# Editing a nanobody against a phage phospholipase

The target, a Caudoviricetes phospholipase or possibly one domain of it: MPEAARKDQQDDVHSPDGTGDCCGDPTTQKTDEGSNNVFVNGFGVVREGDKMITHNSDDGGCCVPHAPVLTTFSSSVYINGKRAGRKGDMYEDHEIITGSTSVFIGG

The starting nanobody (VHH): QVQLVESGGGLVQSGDSLRLSCTASGRKFPLNKMGWYRQAPGKRRELVADINLRGRAYYADSVKGRFTISRDNTKDTVYLQMNSLKPEDTAVYYCNAFVRAEKVLYWGKGTQVTVSS

Computed backbone of the complex, before any changes:
Amino acid sequence: MPEAARKDQQDDVHSPDGTGDCCGDPTTQKTDEGSNNVFVNGFGVVREGDKMITHNSDDGGCCVPHAPVLTTFSSSVYINGKRAGRKGDMYEDHEIITGSTSVFIGG
Amino acid sequence: QVQLVESGGGLVQSGDSLRLSCTASGRKFPLNKMGWYRQAPGKRRELVADINLRGRAYYADSVKGRFTISRDNTKDTVYLQMNSLKPEDTAVYYCNAFVRAEKVLYWGKGTQVTVSS
Repeated sequence: MPEAARKDQQDDVHSPDGTGDCCGDPTTQKTDEGSNNVFVNGFGVVREGDKMITHNSDDGGCCVPHAPVLTTFSSSVYINGKRAGRKGDMYEDHEIITGSTSVFIGG
Repeated sequence: QVQLVESGGGLVQSGDSLRLSCTASGRKFPLNKMGWYRQAPGKRRELVADINLRGRAYYADSVKGRFTISRDNTKDTVYLQMNSLKPEDTAVYYCNAFVRAEKVLYWGKGTQVTVSS
């Protein structure tokens, strides 16, 4: 049962965007948007369509900023009418790699 | 629509090497990212390695120094050279490819790798 993912840079997201050629952005990026009123460990839960932190992509040229949205999520648990995000869910090709150690969201 | 076909899986003994291949067909746009994930029975899918269009690679800590990802953009093919295999590397290995122009992540159907002691 996957760990709930939390907004405001509380969870790590693996970014497969290139680093080191002309953009120095790390391959570990962060969550950003989420619920303003449903909390896990004091932070809002990330949801369907919420953005991760803006960071540079090496696709289409050096240092192109983008903020992928959450595109996979729980099939059955909703937060504010949007499906909830967990560790293992994807912001396009970016994977959430951490989550709450105490709260889990199935589905 | 992009279709990904993995090959090269099999049964080997601990310490052996295997080379996985994954070839994409049907693309209209560049394959901006390609990668390998694996899933063992009863475990969650995990990233093994990924590689961008310019050849920059990332590896999970559990495979660093043993596995090498590479890609041949003229053949739309990604490879995973797996050396010094261990029983804990036993899993179904899935290829994926991200097409930024479409914002779609494509997945292969997987190839089984079994490492016996």

Residues are numbered sequentially along each chain, not by an antibody scheme. Nothing here has been measured: structures and outcomes alike are computed.

The site is acidic and built mostly from loops, with the target's His14 and Glu95 on strands. The binder's Leu47 (framework), Asp50 and Tyr58 (both CDR2) gather around His14, to which Asp50 hydrogen-bonds. Lys33 in CDR1 rests on the target's Pro16 and Asp93, while in CDR3 Phe98 lies against Glu92 and Asp93, and Arg100 against Asp59. From the framework, Tyr37 hydrogen-bonds to the target's Glu95 and Arg44 forms a salt bridge with Glu3.

Each step edits the working design, the best so far.

## 1. Phe98→Tyr/Arg100→Lys

Following Phe98→Tyr/Arg100→Lys, the complex is predicted to be less stable. Both CDR3 edits look conservative: one adds a hydroxyl to the ring lying on the target's Glu92 and Asp93, and the other keeps a positive charge beside Asp59 but gives up the broad guanidinium group. The variant cannot be placed reliably, so we have no new contacts to inspect. Both edits are dropped.

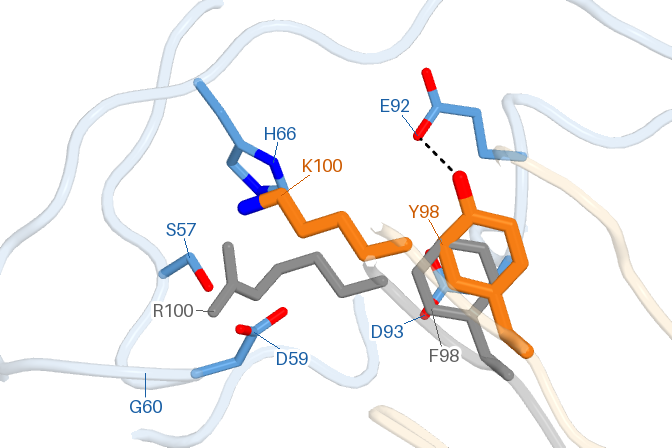
Phe98→Tyr/Arg100→Lys near the target's Asp59, Glu92 and Asp93, with old side chains gray, new ones orange and target residues blue. In every panel, a dashed line is a polar contact in that particular model; the description keeps to bonds found in a majority of the models.

## 2. Lys33→Phe/Arg100→Ser

On a first look, Lys33→Phe/Arg100→Ser seems to hurt predicted binding badly. The binder's Lys33 lies on Pro16 and Asp93, and its Arg100 on Asp59; with both replaced, no trustworthy pose emerges. Removing two positive charges from a face that meets carboxylates is a plausible cause, though their shares cannot be separated. We keep the starting design.

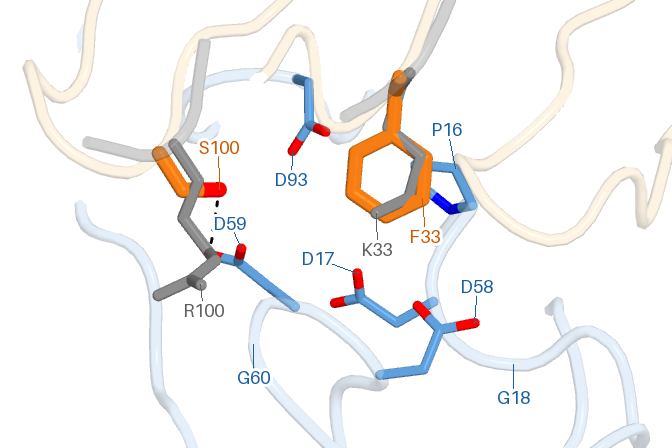
Lys33→Phe/Arg100→Ser with the target's Pro16, Asp17, Asp59 and Asp93.

## 3. Leu53→Arg/Tyr58→Trp

After Leu53→Arg/Tyr58→Trp, modelled binding is better than that of the working design. In CDR2, Leu53 has no consistent partner, and its arginine replacement only grazes the target's Asp58. The binder's Trp58 keeps the tyrosine's contact with His14 and extends to Pro26. The larger ring probably covers more surface, but added positive charge near an acidic loop could also help. Both edits go forward.

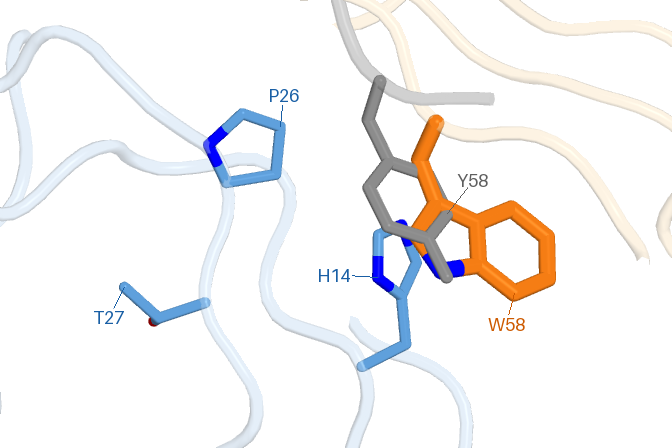
Tyr58→Trp beside the target's His14, Pro26 and Thr27.

## 4. Arg54→Ser/Arg56→Asp

For Arg54→Ser/Arg56→Asp, the net effect on predicted binding is about nil. Arg54 in CDR2 only brushes the target's Cys22, Cys23 and Asp58, so serine has little to lose. Arg56 gives up its packing on Gly24 and Asp25 and its salt bridge to the latter; the aspartate settles on Thr19 and Gly20, close to the like charge of Asp21.

Elsewhere, the binder's Trp58 gains Thr27, while Arg44 leaves Pro2 and Asn52 loses a hydrogen bond to the Gly24 backbone. The contacts suggest a worse result than we see, so this edge may simply be forgiving. Neither edit is kept.

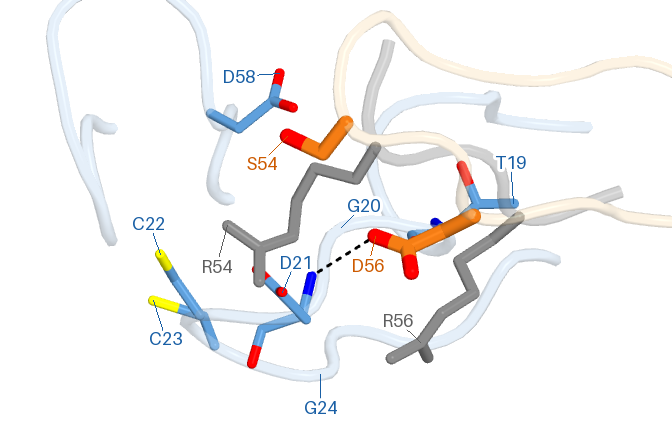
Arg54→Ser/Arg56→Asp along the target's Thr19 to Gly24 stretch and Asp58.

## 5. Asp50→Asn

In essence, Asp50→Asn pushes predicted binding sharply down. The aspartate packs against the target's His14 and hydrogen-bonds to it, whereas the asparagine bonds to the Pro16 backbone and the binder shifts. Its Lys33 gains salt bridges to Asp17 and Asp58, and Asn52 a hydrogen bond to Asp58, but Lys33 leaves Asp93, Tyr37 loses Glu95 and Arg44 loses Pro2.

The two side chains are nearly the same size, which suggests that the carboxylate's pairing with the histidine holds the binder in register. Asp50 stays.

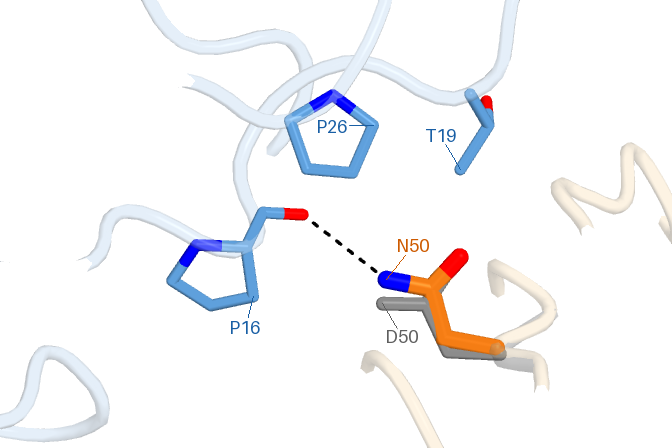
Asp50→Asn near the target's Pro16, Thr19 and Pro26, with the old binder laid onto the new pose.

## 6. Asn52→Leu/Arg56→Ile

With Asn52→Leu/Arg56→Ile, the complex is predicted to be far less stable. Asn52 in CDR2 hydrogen-bonds to the backbone of the target's Pro16 and Gly24, which leucine cannot do, and isoleucine cannot pair with Asp25 as Arg56 does. The variant has no dependable pose. Since Arg56 was replaced at little net cost in step 4, I suspect position 52, without being able to isolate it. Both edits are discarded.

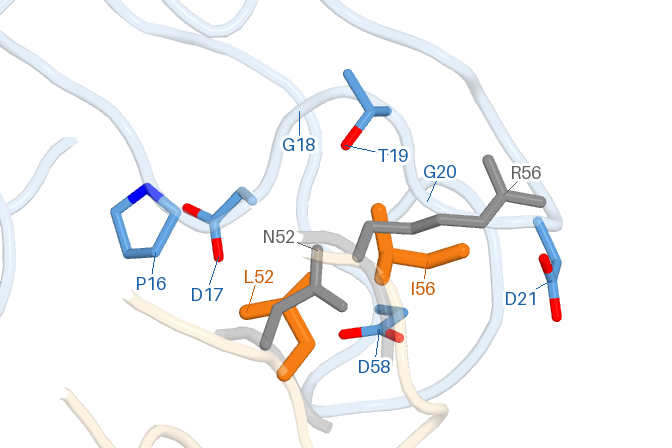
Asn52→Leu/Arg56→Ile beside the target's Pro16 to Asp21 stretch and Asp58.

## 7. Arg56→Met/Leu105→Pro

At first pass, Arg56→Met/Leu105→Pro seems to help predicted binding. Met56 trades the arginine's contacts with Gly24 and Asp25 for packing on the target's Pro26, a reasonable nonpolar match. In CDR3, Leu105 only skims Met90 and Glu92, and the proline has no lasting target contact, though it might stiffen the loop.

The binder's Leu47 also picks up Glu95, and Arg54 picks up Gly24, so the gain may come from better seating overall. Both edits join the working design.

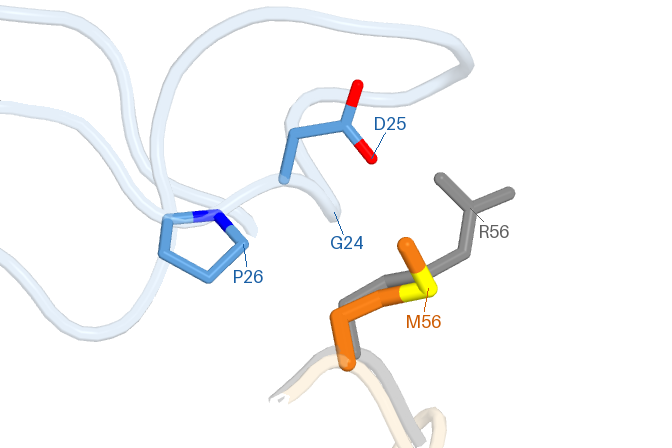
Arg56→Met next to the target's Gly24, Asp25 and Pro26.

## 8. Lys33→Arg

With Lys33→Arg, computed binding is better than that of the working design. This CDR1 side chain lies on the target's Pro16 and Asp93 both before and after, so the contacts do not explain the gain. Arginine keeps the charge, and its flat guanidinium may fit these neighbors better. The edit is carried forward.

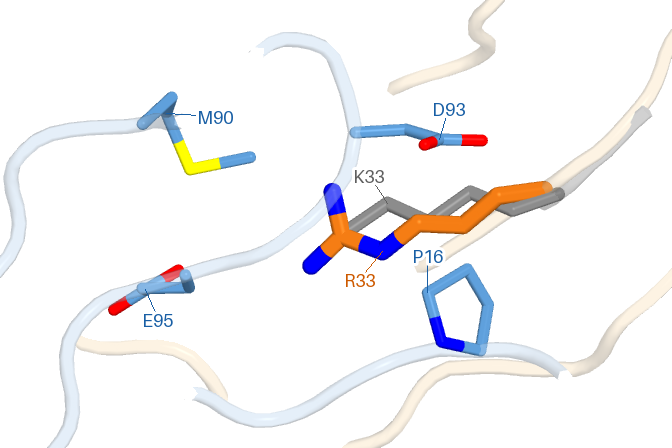
Lys33→Arg among the target's Pro16, Met90, Asp93 and Glu95.

## 9. Arg54→Lys/Lys103→Tyr

The predicted direction of binding for Arg54→Lys/Lys103→Tyr is steeply downward. By now the binder's Arg54 packs on the target's Asp58 and forms a salt bridge with it, and the shorter lysine hardly reaches. In CDR3, Tyr103 keeps the packing on Glu92 but loses the lysine's salt bridge.

The lost ion pairs are the likely cost. Serine was tolerated at 54 in step 4, but the arginine was then only loosely engaged. Neither edit is retained.

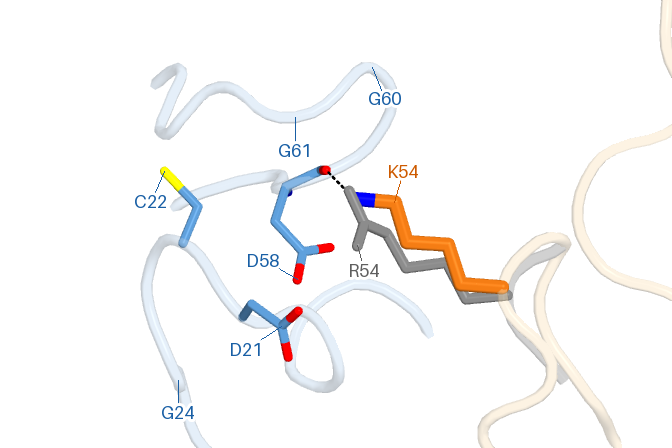
Arg54→Lys near the target's Asp21, Cys22, Gly24 and Asp58.

## 10. Asn52→Gln/Lys103→Arg

Put simply, Asn52→Gln/Lys103→Arg drives predicted binding far down. Gln52 keeps the packing and backbone hydrogen bond at the target's Pro16, and Arg103 keeps the salt bridge to Glu92, though it no longer packs there. The binder's Leu47 moves from Glu95 to His14, Arg44 leaves Pro2, and Arg54 gains a hydrogen bond to the Asp58 backbone.

These modest changes hardly account for the size of the loss; perhaps the longer side chains disturb the seating. The working design stands.

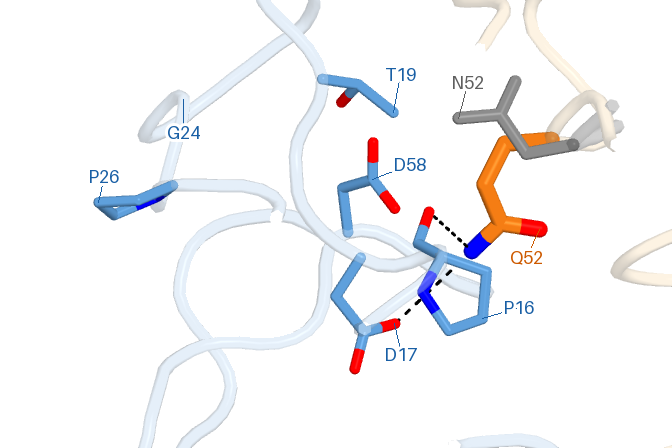
Asn52→Gln with the target's Pro16, Asp17, Gly24 and Pro26.

## 11. Asp50→Leu/Lys103→Tyr

Following Asp50→Leu/Lys103→Tyr, the modelled complex is much less stable. Leucine cannot hydrogen-bond to the target's His14, tyrosine cannot form a salt bridge with Glu92, and no convincing pose is found. The result agrees with steps 5 and 9, and either edit might be responsible. Both are set aside.

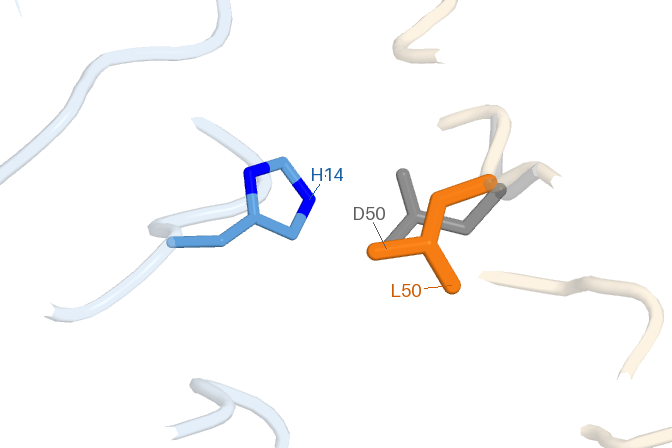
Asp50→Leu beside the target's His14, with the variant laid onto the earlier design's pose.

## 12. Arg54→Met/Arg100→Tyr

On a quick reading, Arg54→Met/Arg100→Tyr seems to damage predicted binding severely. In the working design Arg100 now forms salt bridges with the target's Asp17 and Asp93, hydrogen-bonds to Ser57 and packs on Asp59. The variant docks differently, with Tyr100 against His14 and Ile97 and bonded to Glu95. Met54 loses Asp58 and finds no regular partner.

Without these charges, the acidic loops apparently no longer hold the original orientation. Both arginines stay.

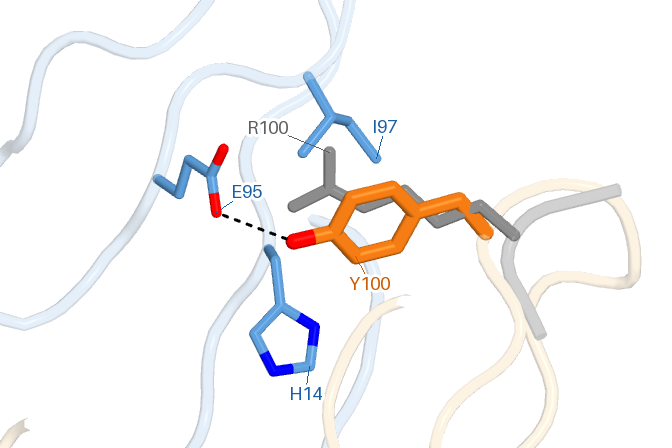
Arg100→Tyr near the target's His14, Glu95 and Ile97, with the old binder laid onto the new pose.

## 13. Asn52→Asp/Phe98→Asp

After Asn52→Asp/Phe98→Asp, expected binding is far worse than that of the working design. Aspartate at 52 lacks the amide that can donate a hydrogen bond to the target's Pro16 backbone. At 98 it replaces a ring lying on Glu92 and Asp93 with a like charge. The pose is too uncertain to read, but repulsion is a reasonable guess. We keep neither edit.

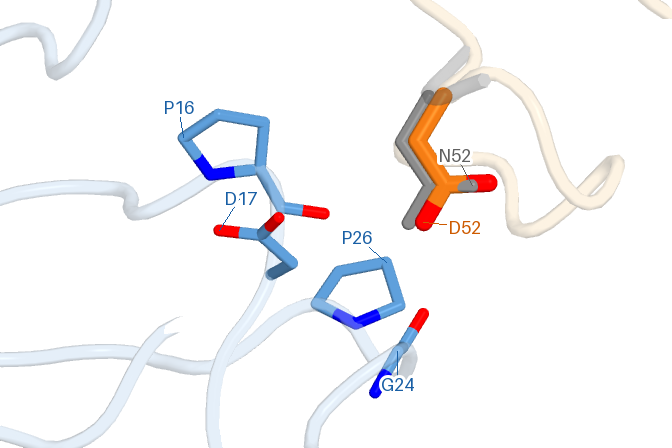
Asn52→Asp near the target's Pro16, Asp17, Gly24 and Pro26, with the variant laid onto the earlier design's pose.

## 14. Met56→Tyr/Trp58→Ser

For Met56→Tyr/Trp58→Ser, the predicted trend in binding is strongly downward. Met56 no longer has a persistent contact in the working design, and tyrosine adds packing on the target's Gly24, Asp25 and Pro26. Ser58, however, only grazes His14 and Pro26, and the binder's Leu47 loses Glu95. The new ring seems unable to make up for the tryptophan's cover of His14. Both edits are dropped.

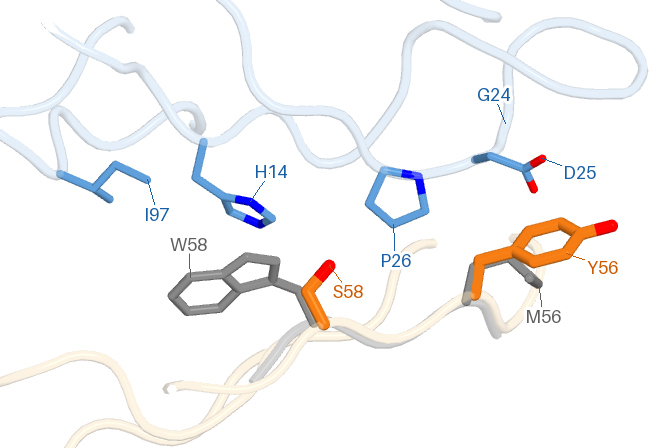
Met56→Tyr/Trp58→Ser with the target's His14, Gly24, Asp25 and Pro26.

## 15. Arg100→Glu

In short, Arg100→Glu sends predicted binding a long way down. The charge reversal removes the contacts with the target's Asp17, Ser57, Asp59 and Asp93. The binder adopts another pose, where Glu100 lies on Ile97 and still has a like charge nearby in Asp12. This lone edit supports the view that Arg100 anchors CDR3 among the carboxylates, and the arginine is kept.

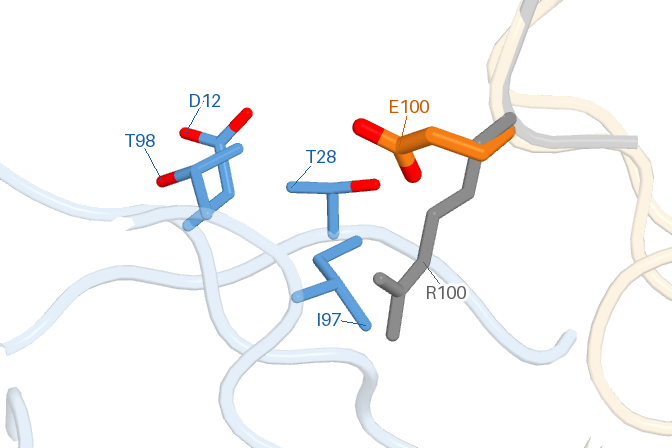
Arg100→Glu near the target's Asp12, Thr28, Ile97 and Thr98, with the old binder laid onto the new pose.

## 16. Trp58→Thr

Following Trp58→Thr, the complex is predicted to be far less stable. Threonine still packs on the target's His14, but the binder's Leu47 again loses Glu95. As with serine in step 14, a small side chain probably offers too little surface to seat this part of the interface. Trp58 remains.

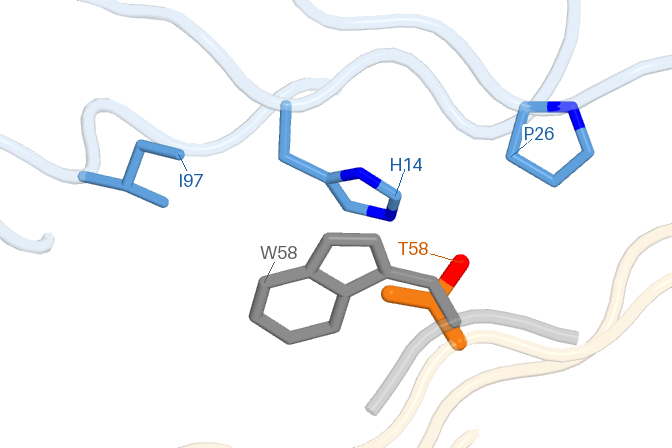
Trp58→Thr beside the target's His14, Pro26 and Ile97.

## The final design

The best design is the one from step 8, carrying Lys33→Arg/Leu53→Arg/Arg56→Met/Tyr58→Trp/Leu105→Pro. It is predicted to bind far better than the start, and its interface is modelled with confidence.

Its sequence: QVQLVESGGGLVQSGDSLRLSCTASGRKFPLNRMGWYRQAPGKRRELVADINRRGMAWYADSVKGRFTISRDNTKDTVYLQMNSLKPEDTAVYYCNAFVRAEKVPYWGKGTQVTVSS

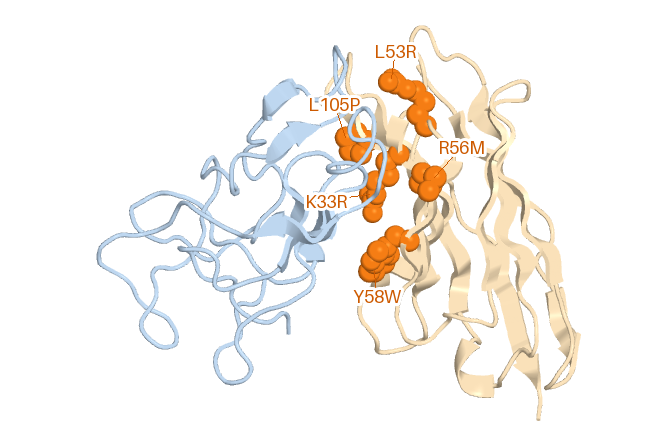
The whole final complex, with the target pale blue, the binder pale orange and side chains that differ from the start as orange spheres.

## What this target wants from a binder

The predictions favor positive side chains facing the target's acidic loops. Single edits support the binder's Arg100, between Asp17 and Asp93, and Arg33, on Pro16 and Asp93. Arg54 against the target's Asp58 and Lys103 against Glu92 also look valuable, though they were only changed in pairs.

At the target's His14, the predictions favor aspartate at binder position 50 and a large aromatic ring at 58. With less direct evidence, they favor Asn52 for the Pro16 backbone and Phe98 over Glu92 and Asp93. The framework's Tyr37 and Leu47 on Glu95, and Arg44 on Glu3, complete the interface but were never edited. Position 56 appears more permissive.

The changes to avoid, on these predictions, are removing the carboxylate at 50, shrinking 58 and putting negative charge at 100 or, probably, 98. Even conservative swaps deserve caution here, because keeping the charge or hydrogen-bonding group does not guarantee the same fit.